Biochemist: The target is a Fur family transcriptional regulator from Streptomyces.

Its sequence is: MGSQLPGQAGATATPTPSDMLRGCGLRATSNRRYILDLLGERDVHLSSTEVQEALRRMGGRVDPATVYRSLEALAAVGLAHVVDGPGVRRYGAGAEPHHHAICCRCGRVQDLPLHDLAEVTRRIEELTGLRPDAGGSMLFHGLCASCAD

The starting minibinder is: WDEIEIGDDWVILMRPLESTEDNVAILEVLLYPKGKPSPPKHNDLIAEKKDDGTAKWYLEEKQ

The two are predicted to dock like this:
Amino acid sequence: MGSQLPGQAGATATPTPSDMLRGCGLRATSNRRYILDLLGERDVHLSSTEVQEALRRMGGRVDPATVYRSLEALAAVGLAHVVDGPGVRRYGAGAEPHHHAICCRCGRVQDLPLHDLAEVTRRIEELTGLRPDAGGSMLFHGLCASCAD
Amino acid sequence: WDEIEIGDDWVILMRPLESTEDNVAILEVLLYPKGKPSPPKHNDLIAEKKDDGTAKWYLEEKQ
């Protein structure tokens, strides 16, 4: 007997961007919601300028400073993460820390999720005796499959 | 060399290199697509001990 009223934490629905933003104490503006959707695509890492262009394609003029502040706010609460590689700062989706591979030839960036690197991390710790700091991410340089041919 | 497959797409090879500093460890690291020849360039993974007892890990591209 007895069902819980709407809003109970036991609901298993995937959170919307608005839910994610409000859960972190951020106002769910349309730009922030769209940015989260944009970054949520697989292997997406975009500069602030690239985010501005994507927003413009969806229907409007976009203030560059507002886009930058939105990205930094998302990163500050863990809804986005930052890649500081060669060139400009890029942002990706992510509650989960992870590492990246960058192609030395074409510059394409791929996620190396922490789950996929757990054995590597453990082995590096064994070989070095040093445990990494919690917030770090590494940028591995290599050649992607297309460029390695 | 230690060889570790990452997901379906990548292989990492690692071996330790000798370091002259007690708070620094260095590994030679190769990252390449599974089933392809090793790339000609390397990364050195450098683990530097921080004041709080953790280490900063970072990579420098070699050659």
């Amino acid at each position: 007997m007895g069902s819980q009223l709407p809003g109970q934490a036991g609901a298993t629905a995937t959170p919307t961007p608005s839910d994610m933003l409000r859960g972190c104490g951020l106002r769910a503006t349309s730009n922030r919601r769209y940015i989260l959707d944009l970054l949520g695509e697989r292997d997406v890492h975009l500069s602030s300028t690239e985010v501005q262009e994507a927003l413009r394609r969806m229907g409007g003029r976009v203030d560059p400073a507002t886009v930058y502040r939105s990205l930094e706010a998302l990163a500050a609460v863990g809804l986005a993460h930052v890649v500081d590689g060669p060139g400009v700062r890029r942002y990706g989706a992510g509650a989960e820390p992870h590492h990246h591979a960058i192609c030395c030839r074409c510059g394409r960036v791929q996620d190396l999720p922490l789950h996929d690197l757990a054995e590597v991390t453990r082995r590096i710790e064994e070989l070095t005796g040093l445990r990494p700091d919690a917030g770090g991410s590494m940028l591995f340089h290599g050649l992607c499959a297309s460029c390695a041919d | 060399w230690d060889e570790i497959e990452i997901g379906d797409d990548w292989v990492i090879l690692m071996r330790p290199l000798e370091s002259t500093e007690d708070n620094v460890a260095i590994l030679e690291v190769l990252l390449y697509p599974k089933g392809k020849p090793s790339p000609p360039k390397h990364n050195d993974l450098i683990a530097e001990k921080k004041d709080d007892g953790t280490a900063k890990w970072y990579l420098e591209e070699k050659q």

Structural biologist: Every structure and outcome here is a computed prediction, with no lab measurement behind it.

Biochemist: The first trial is M14Q, in binder strand 2, where methionine rests against target V120, R123 and I124. Is it true that this leaves binding unaffected?

Structural biologist: No, binding is predicted to drop, and the binder can no longer be placed reliably on the target. A polar amide probably suits that greasy patch of helix poorly. M14 stays.

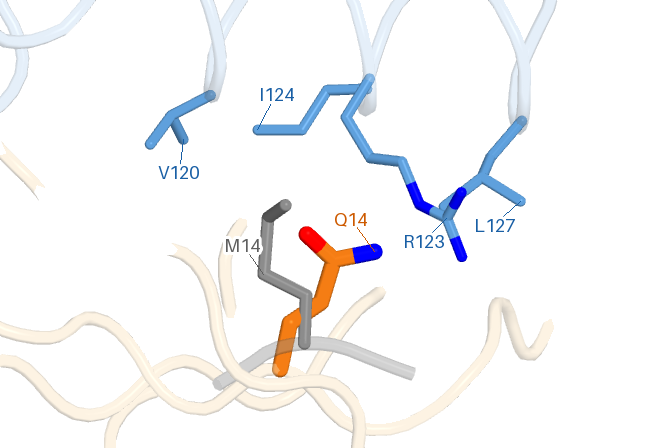
Binder mutation M14Q, with the old side chain in gray, the new one in orange, and target V120, R123, I124 and L127 in blue. Only one of the repeated predictions is pictured each time, with dashes for its possible hydrogen bonds; the discussion ignores those that don't recur across predictions.

Biochemist: Gain, loss or no change from M14Y, against the same three target residues?

Structural biologist: A predicted loss, again without a convincing bound structure. Tyrosine may be too bulky and rigid, so both results suggest a site that prefers a flexible, nonpolar chain. Methionine is kept.

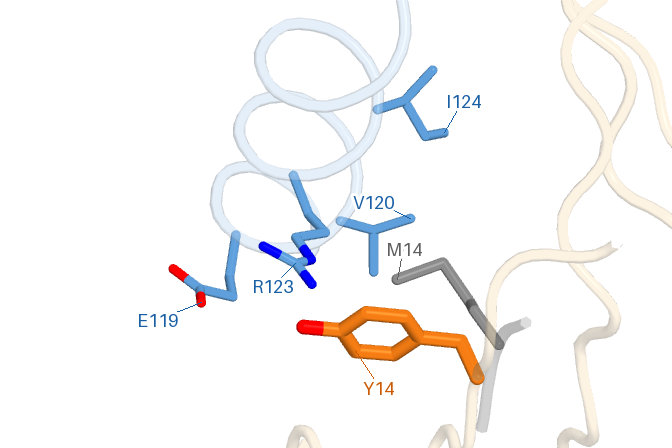
Binder mutation M14Y beside target E119, V120, R123 and I124.

Biochemist: Binder L31, in strand 3, touches target A101 and F140. Does L31E raise, lower or preserve binding?

Structural biologist: It lowers predicted binding, and no trustworthy complex emerges. The likely cost is burying a negative charge against nonpolar side chains. Leucine remains.

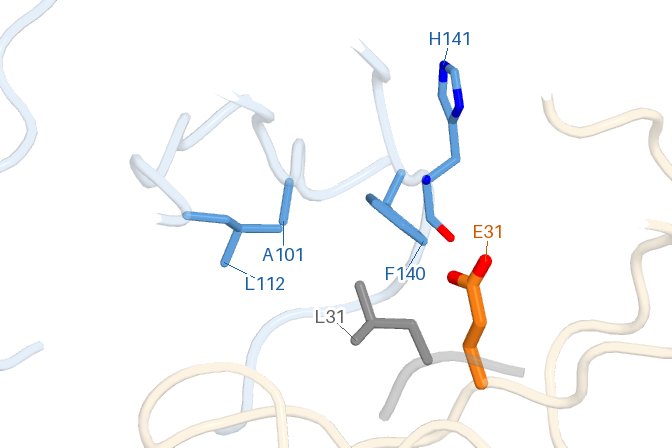
Binder mutation L31E near target A101, L112, F140 and H141.

Biochemist: Suppose I4H goes into binder strand 1, where isoleucine lies against target E119, V120 and R123. What happens to binding?

Structural biologist: It is expected to stay put. Histidine meets the same three residues, apparently an adequate stand-in, though binder D2 no longer leans on target R123. The mutation is not carried forward.

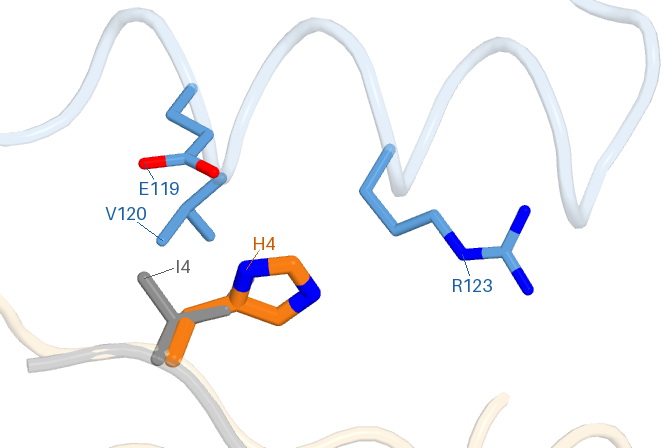
Binder mutation I4H with target E119, V120 and R123.

Biochemist: Binder D2, on that same strand, lies against target R123 and forms a salt bridge with it. Would D2N leave binding unaffected?

Structural biologist: Yes, essentially unaffected in the prediction. Asparagine gives up target R123 and touches L127 instead. Either the salt bridge is worth little or the new contact offsets its loss. D2 stays.

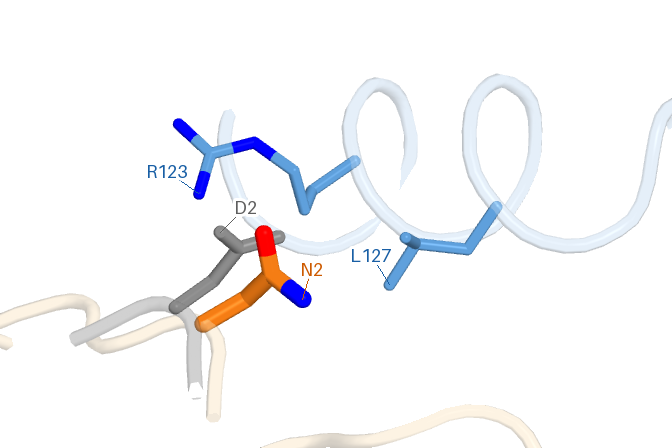
Binder mutation D2N with target R123 and L127.

Biochemist: Further along strand 1, binder I6 contacts target D116, L117 and V120. Gain, loss or no change from I6L?

Structural biologist: No predicted change. Leucine keeps target D116 and trades L117 and V120 for L112. The backbone of binder G7 gains a hydrogen bond to target D116, and binder W10 reaches target C144. The exchanges seem to balance, and isoleucine is retained.

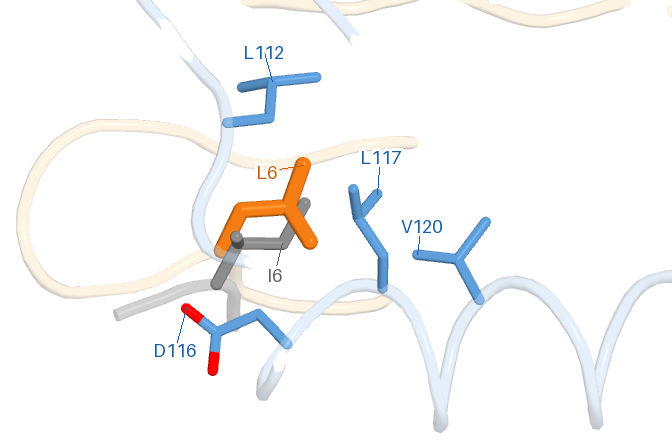
Binder mutation I6L among target L112, D116, L117 and V120.

Biochemist: Binder N23 sits in a loop, with no lasting contact with the target. Tell me whether N23F raises, lowers or preserves binding.

Structural biologist: It lowers computed binding, leaving the binder's placement uncertain. The contacts don't explain this, though the loop might need asparagine to hold its shape. The mutation is dropped.

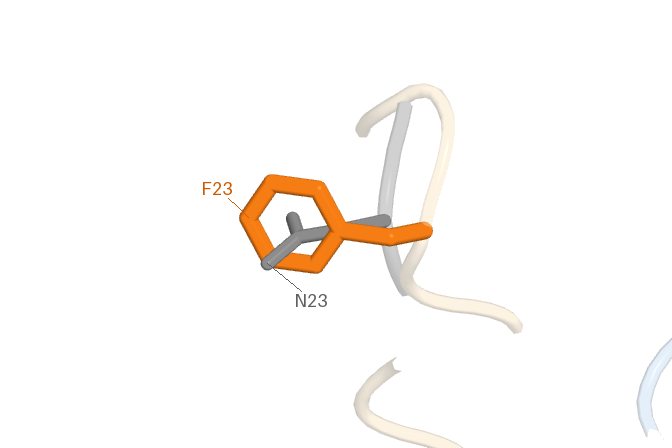
Binder mutation N23F, with no target residue close enough to be drawn.

Biochemist: In strand 5, binder T54 touches target D133. What happens with T54Y?

Structural biologist: Predicted binding holds steady. Tyrosine keeps target D133 and adds R131, but contact with such polar, probably exposed residues may be worth little. Threonine stays.

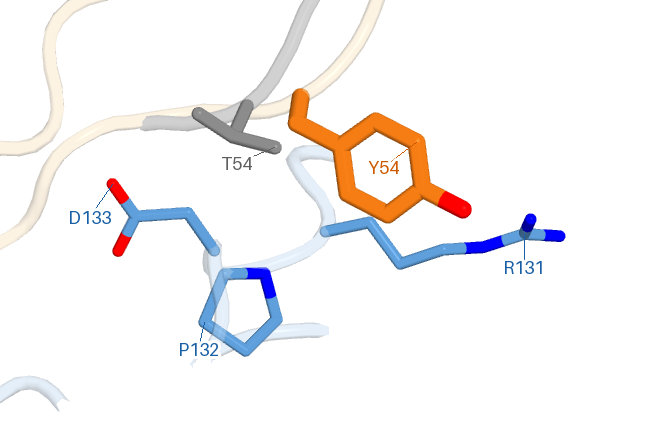
Binder mutation T54Y beside target R131, P132 and D133.

Biochemist: Binder K36, in a loop, rests on target A148 and forms a salt bridge with D149. Is it true that K36R makes no difference?

Structural biologist: Yes, modelled binding is about the same. Arginine reproduces both interactions, so either positive side chain appears to serve. The starting sequence is still the best design so far.

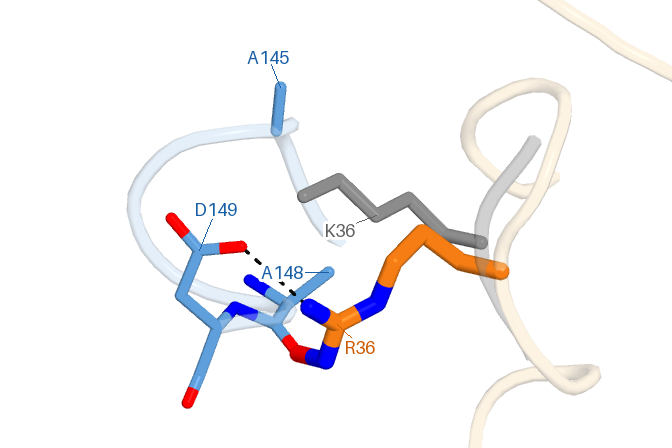
Binder mutation K36R with target A145, A148 and D149.

Biochemist: Binder P39 is a loop residue without a consistent partner on the target. Gain, loss or no change from P39A?

Structural biologist: A predicted gain. Alanine settles against target A148. Binder D9 now hydrogen bonds to target Q110, binder K36 bonds to the backbone of target A145, and binder W10 meets target C144. Meanwhile binder I6, W10 and P33 lose target D116, L112 and L143, respectively. Removing proline's constraint may let the loop fit the target's C-terminal end more closely. With P39A, this becomes the best design so far.

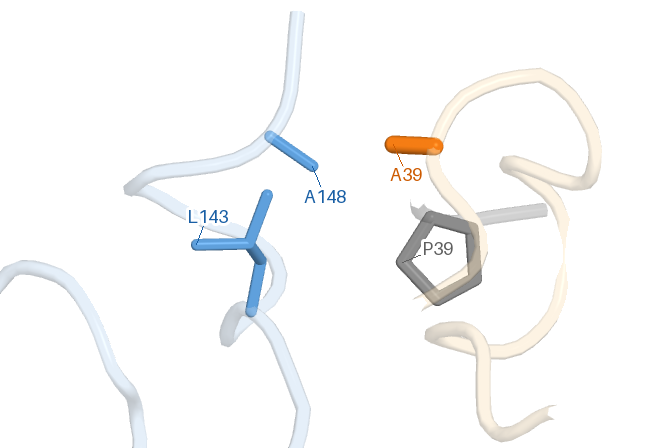
Binder mutation P39A near target L143 and A148.

Biochemist: On that design, binder A25 in strand 3 touches target T128. Does A25F raise, lower or preserve binding?

Structural biologist: It lowers it, by prediction. The ring reaches target L130 as well as T128, and binder I6 and G7 pick up target D116. However, binder I6 and I12 come off target V120, and binder L27 leaves target I124. The added bulk seems to shift the binder away from the helix's nonpolar face. Alanine stays.

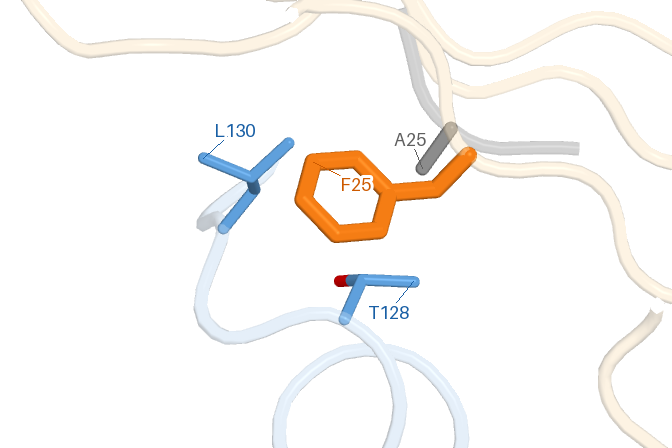
Binder mutation A25F with target T128 and L130.

Biochemist: Binder W57, in strand 5, sits among target T121, I124, E125, R131, P132 and M138. If W57Y is introduced, what happens?

Structural biologist: Binding is predicted to increase. Tyrosine still lies against target T121, I124, P132 and M138, and it hydrogen bonds to the backbone of target E125 and L130, although binder A47 loses target T128. The pocket probably favors a smaller ring whose hydroxyl can pair with backbone groups. W57Y joins P39A in the best design so far.

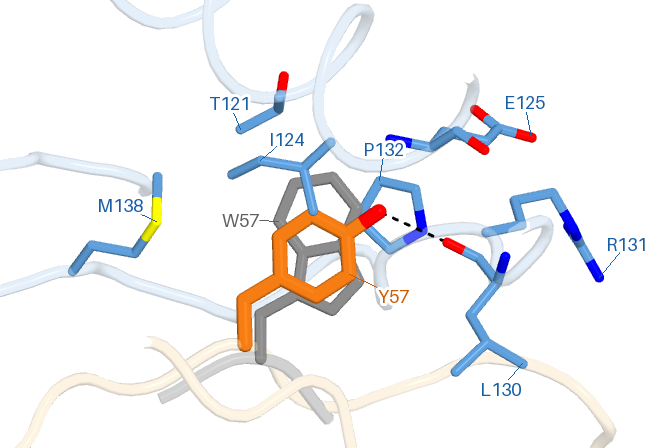
Binder mutation W57Y among target T121, I124, E125, L130, R131, P132 and M138.

Biochemist: Now A25F is tried with Y57 in place, the binder's alanine again touching target T128. Is binding unaffected?

Structural biologist: Yes, essentially, as computed. Phenylalanine contacts target T128 and L130, and binder T54 gains target R131. Binder M14 loses target V120, binder L27 loses target T128, and binder Y57 loses its bond to target E125. The smaller residue at binder position 57 may make the ring easier to accommodate, but A25F is not kept.

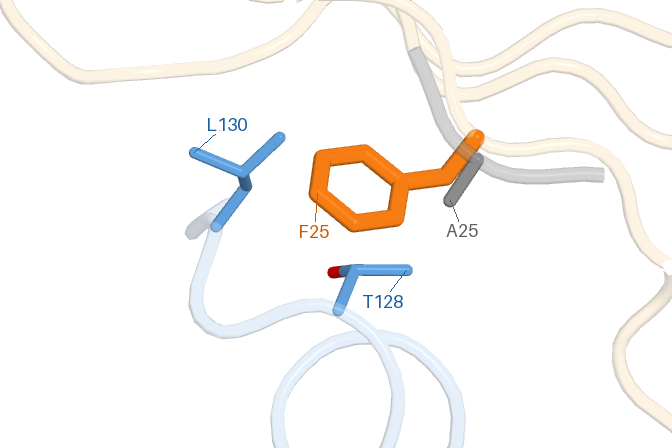
Binder mutation A25F beside target T128 and L130.

Biochemist: Binder L59, in strand 5, lies on target M138 and F140. Gain, loss or no change from L59A?

Structural biologist: A loss is predicted. Alanine reaches only target F140. Binder N43 and L45 also take up contact with that ring, and L45 with target M138, but they apparently cannot replace the missing bulk. Leucine stays.

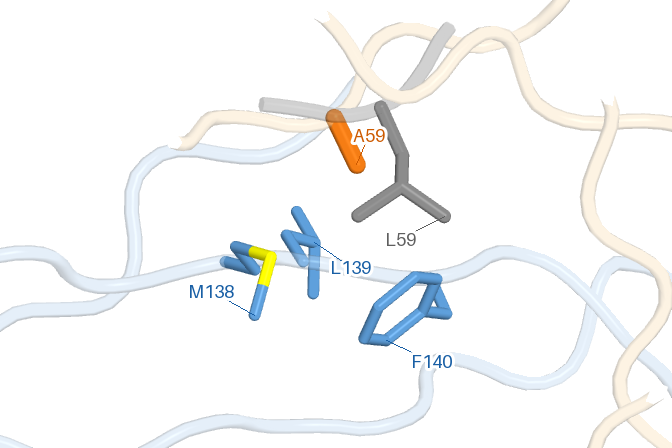
Binder mutation L59A with target M138, L139 and F140.

Biochemist: On the same strand, binder G53 makes no persistent target contact. Does G53W raise, lower or preserve binding?

Structural biologist: It lowers expected binding. The new residue forms a backbone hydrogen bond with target R131, but binder T54 loses target D133, and binder Y57 loses its bond to target E125. Glycine may allow a local geometry that tryptophan disturbs, and it is retained.

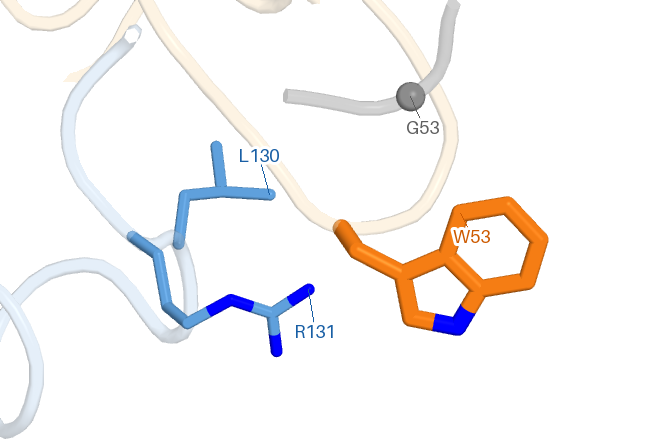
Binder mutation G53W near target L130 and R131, with the old binder laid onto the new pose.

Biochemist: Back at binder L59, against target M138 and F140, what happens with L59M?

Structural biologist: Predicted binding falls sharply. Methionine keeps both partners and adds target L139. Elsewhere, binder W10, L31 and P33 gain target L112, A101 and L143, respectively, while binder I6 loses target L112, binder W10 loses target C144, and binder D9 loses its bond to target Q110. These shifts don't readily explain so large a drop. Taken with the alanine result, they suggest that leucine's size and branched shape help seat the binder. L59 remains.

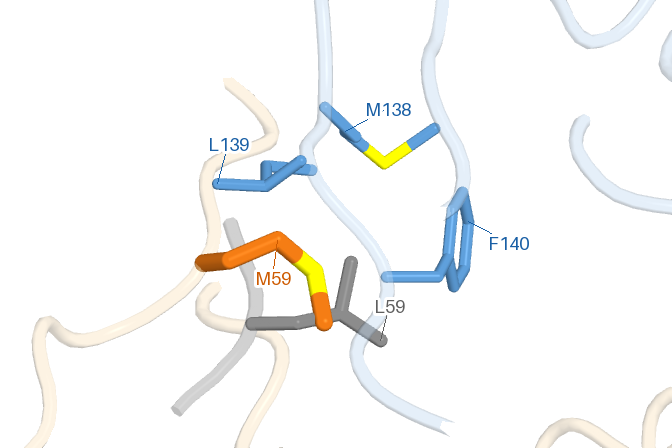
Binder mutation L59M with target M138, L139 and F140.

Biochemist: Binder I4 still contacts target E119, V120 and R123. Is it true that I4F leaves binding unaffected?

Structural biologist: No, binding is predicted to rise. Phenylalanine has the same partners, and binder L27 loses target L127 and T128, so the contacts alone don't explain it. A large nonpolar ring may cover this stretch of helix better than isoleucine or the more polar histidine. I4F is carried into the best design so far.

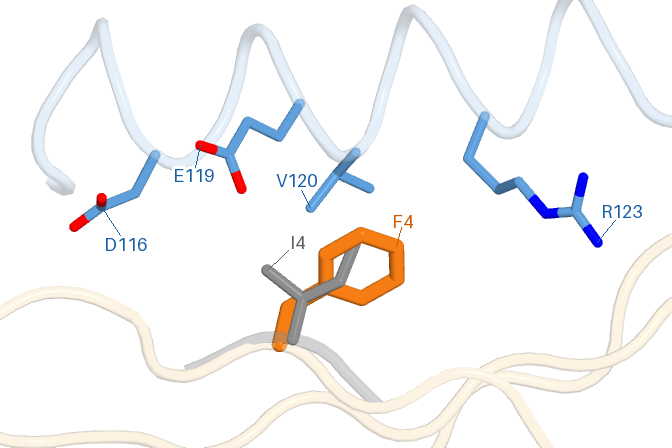
Binder mutation I4F beside target D116, E119, V120 and R123.

Biochemist: Binder K41, in strand 4, lies along target C104, G142 and L143. Gain, loss or no change from K41V?

Structural biologist: No change in the prediction. Valine keeps target G142 and L143 and swaps C104 for H141, while binder P33 loses target C144. Lysine's charge seems dispensable here, but the mutation is not adopted.

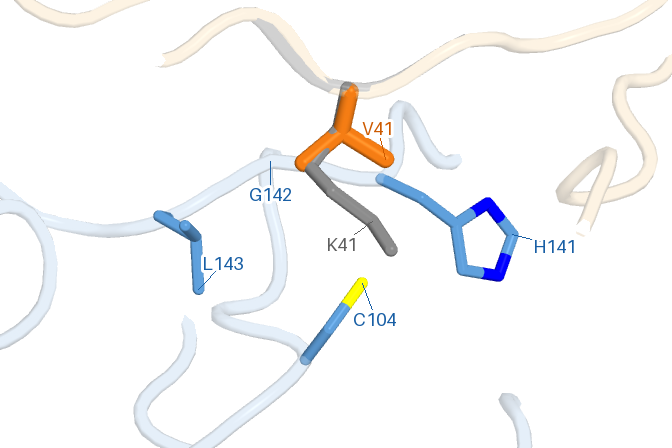
Binder mutation K41V with target C104, H141, G142 and L143.

Biochemist: Which design comes out best overall?

Structural biologist: The one combining I4F, P39A and W57Y. It is predicted to bind far better than the start, and its interface is modelled with confidence.

Its sequence is: WDEFEIGDDWVILMRPLESTEDNVAILEVLLYPKGKPSAPKHNDLIAEKKDDGTAKYYLEEKQ

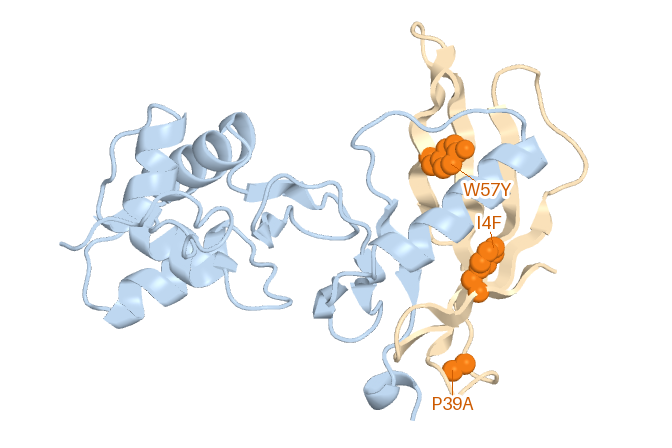
The whole final complex, with the target in pale blue, the binder in pale orange, and the side chains changed by I4F, P39A and W57Y as orange spheres.

Biochemist: So what does this target want from a binder?

Structural biologist: The predictions favor a sheet with a nonpolar face covering target V120 and I124 on the helix and M138 and F140 on the strand. On the binder, that means phenylalanine at position 4, flexible methionine at 14, and leucines at 31 and 59. Binder position 57 does better with tyrosine, which combines ring contacts with hydrogen bonds to the target's backbone, and position 39 with alanine in place of proline.

Around that core, binder N43 and A55 hydrogen bond to the target's backbone, though neither is tested by mutation. Binder positions 2, 6, 36, 41 and 54 tolerate the replacements tried, with no predicted benefit.

The predictions argue against glutamine or tyrosine at binder position 14, a negative charge at 31, and a shorter or unbranched chain at 59. They also disfavor large aromatic rings at 23 and 53, while phenylalanine at 25 is neutral at best. An added contact can cost others across the interface, so they favor side chains that fit without displacing the rest.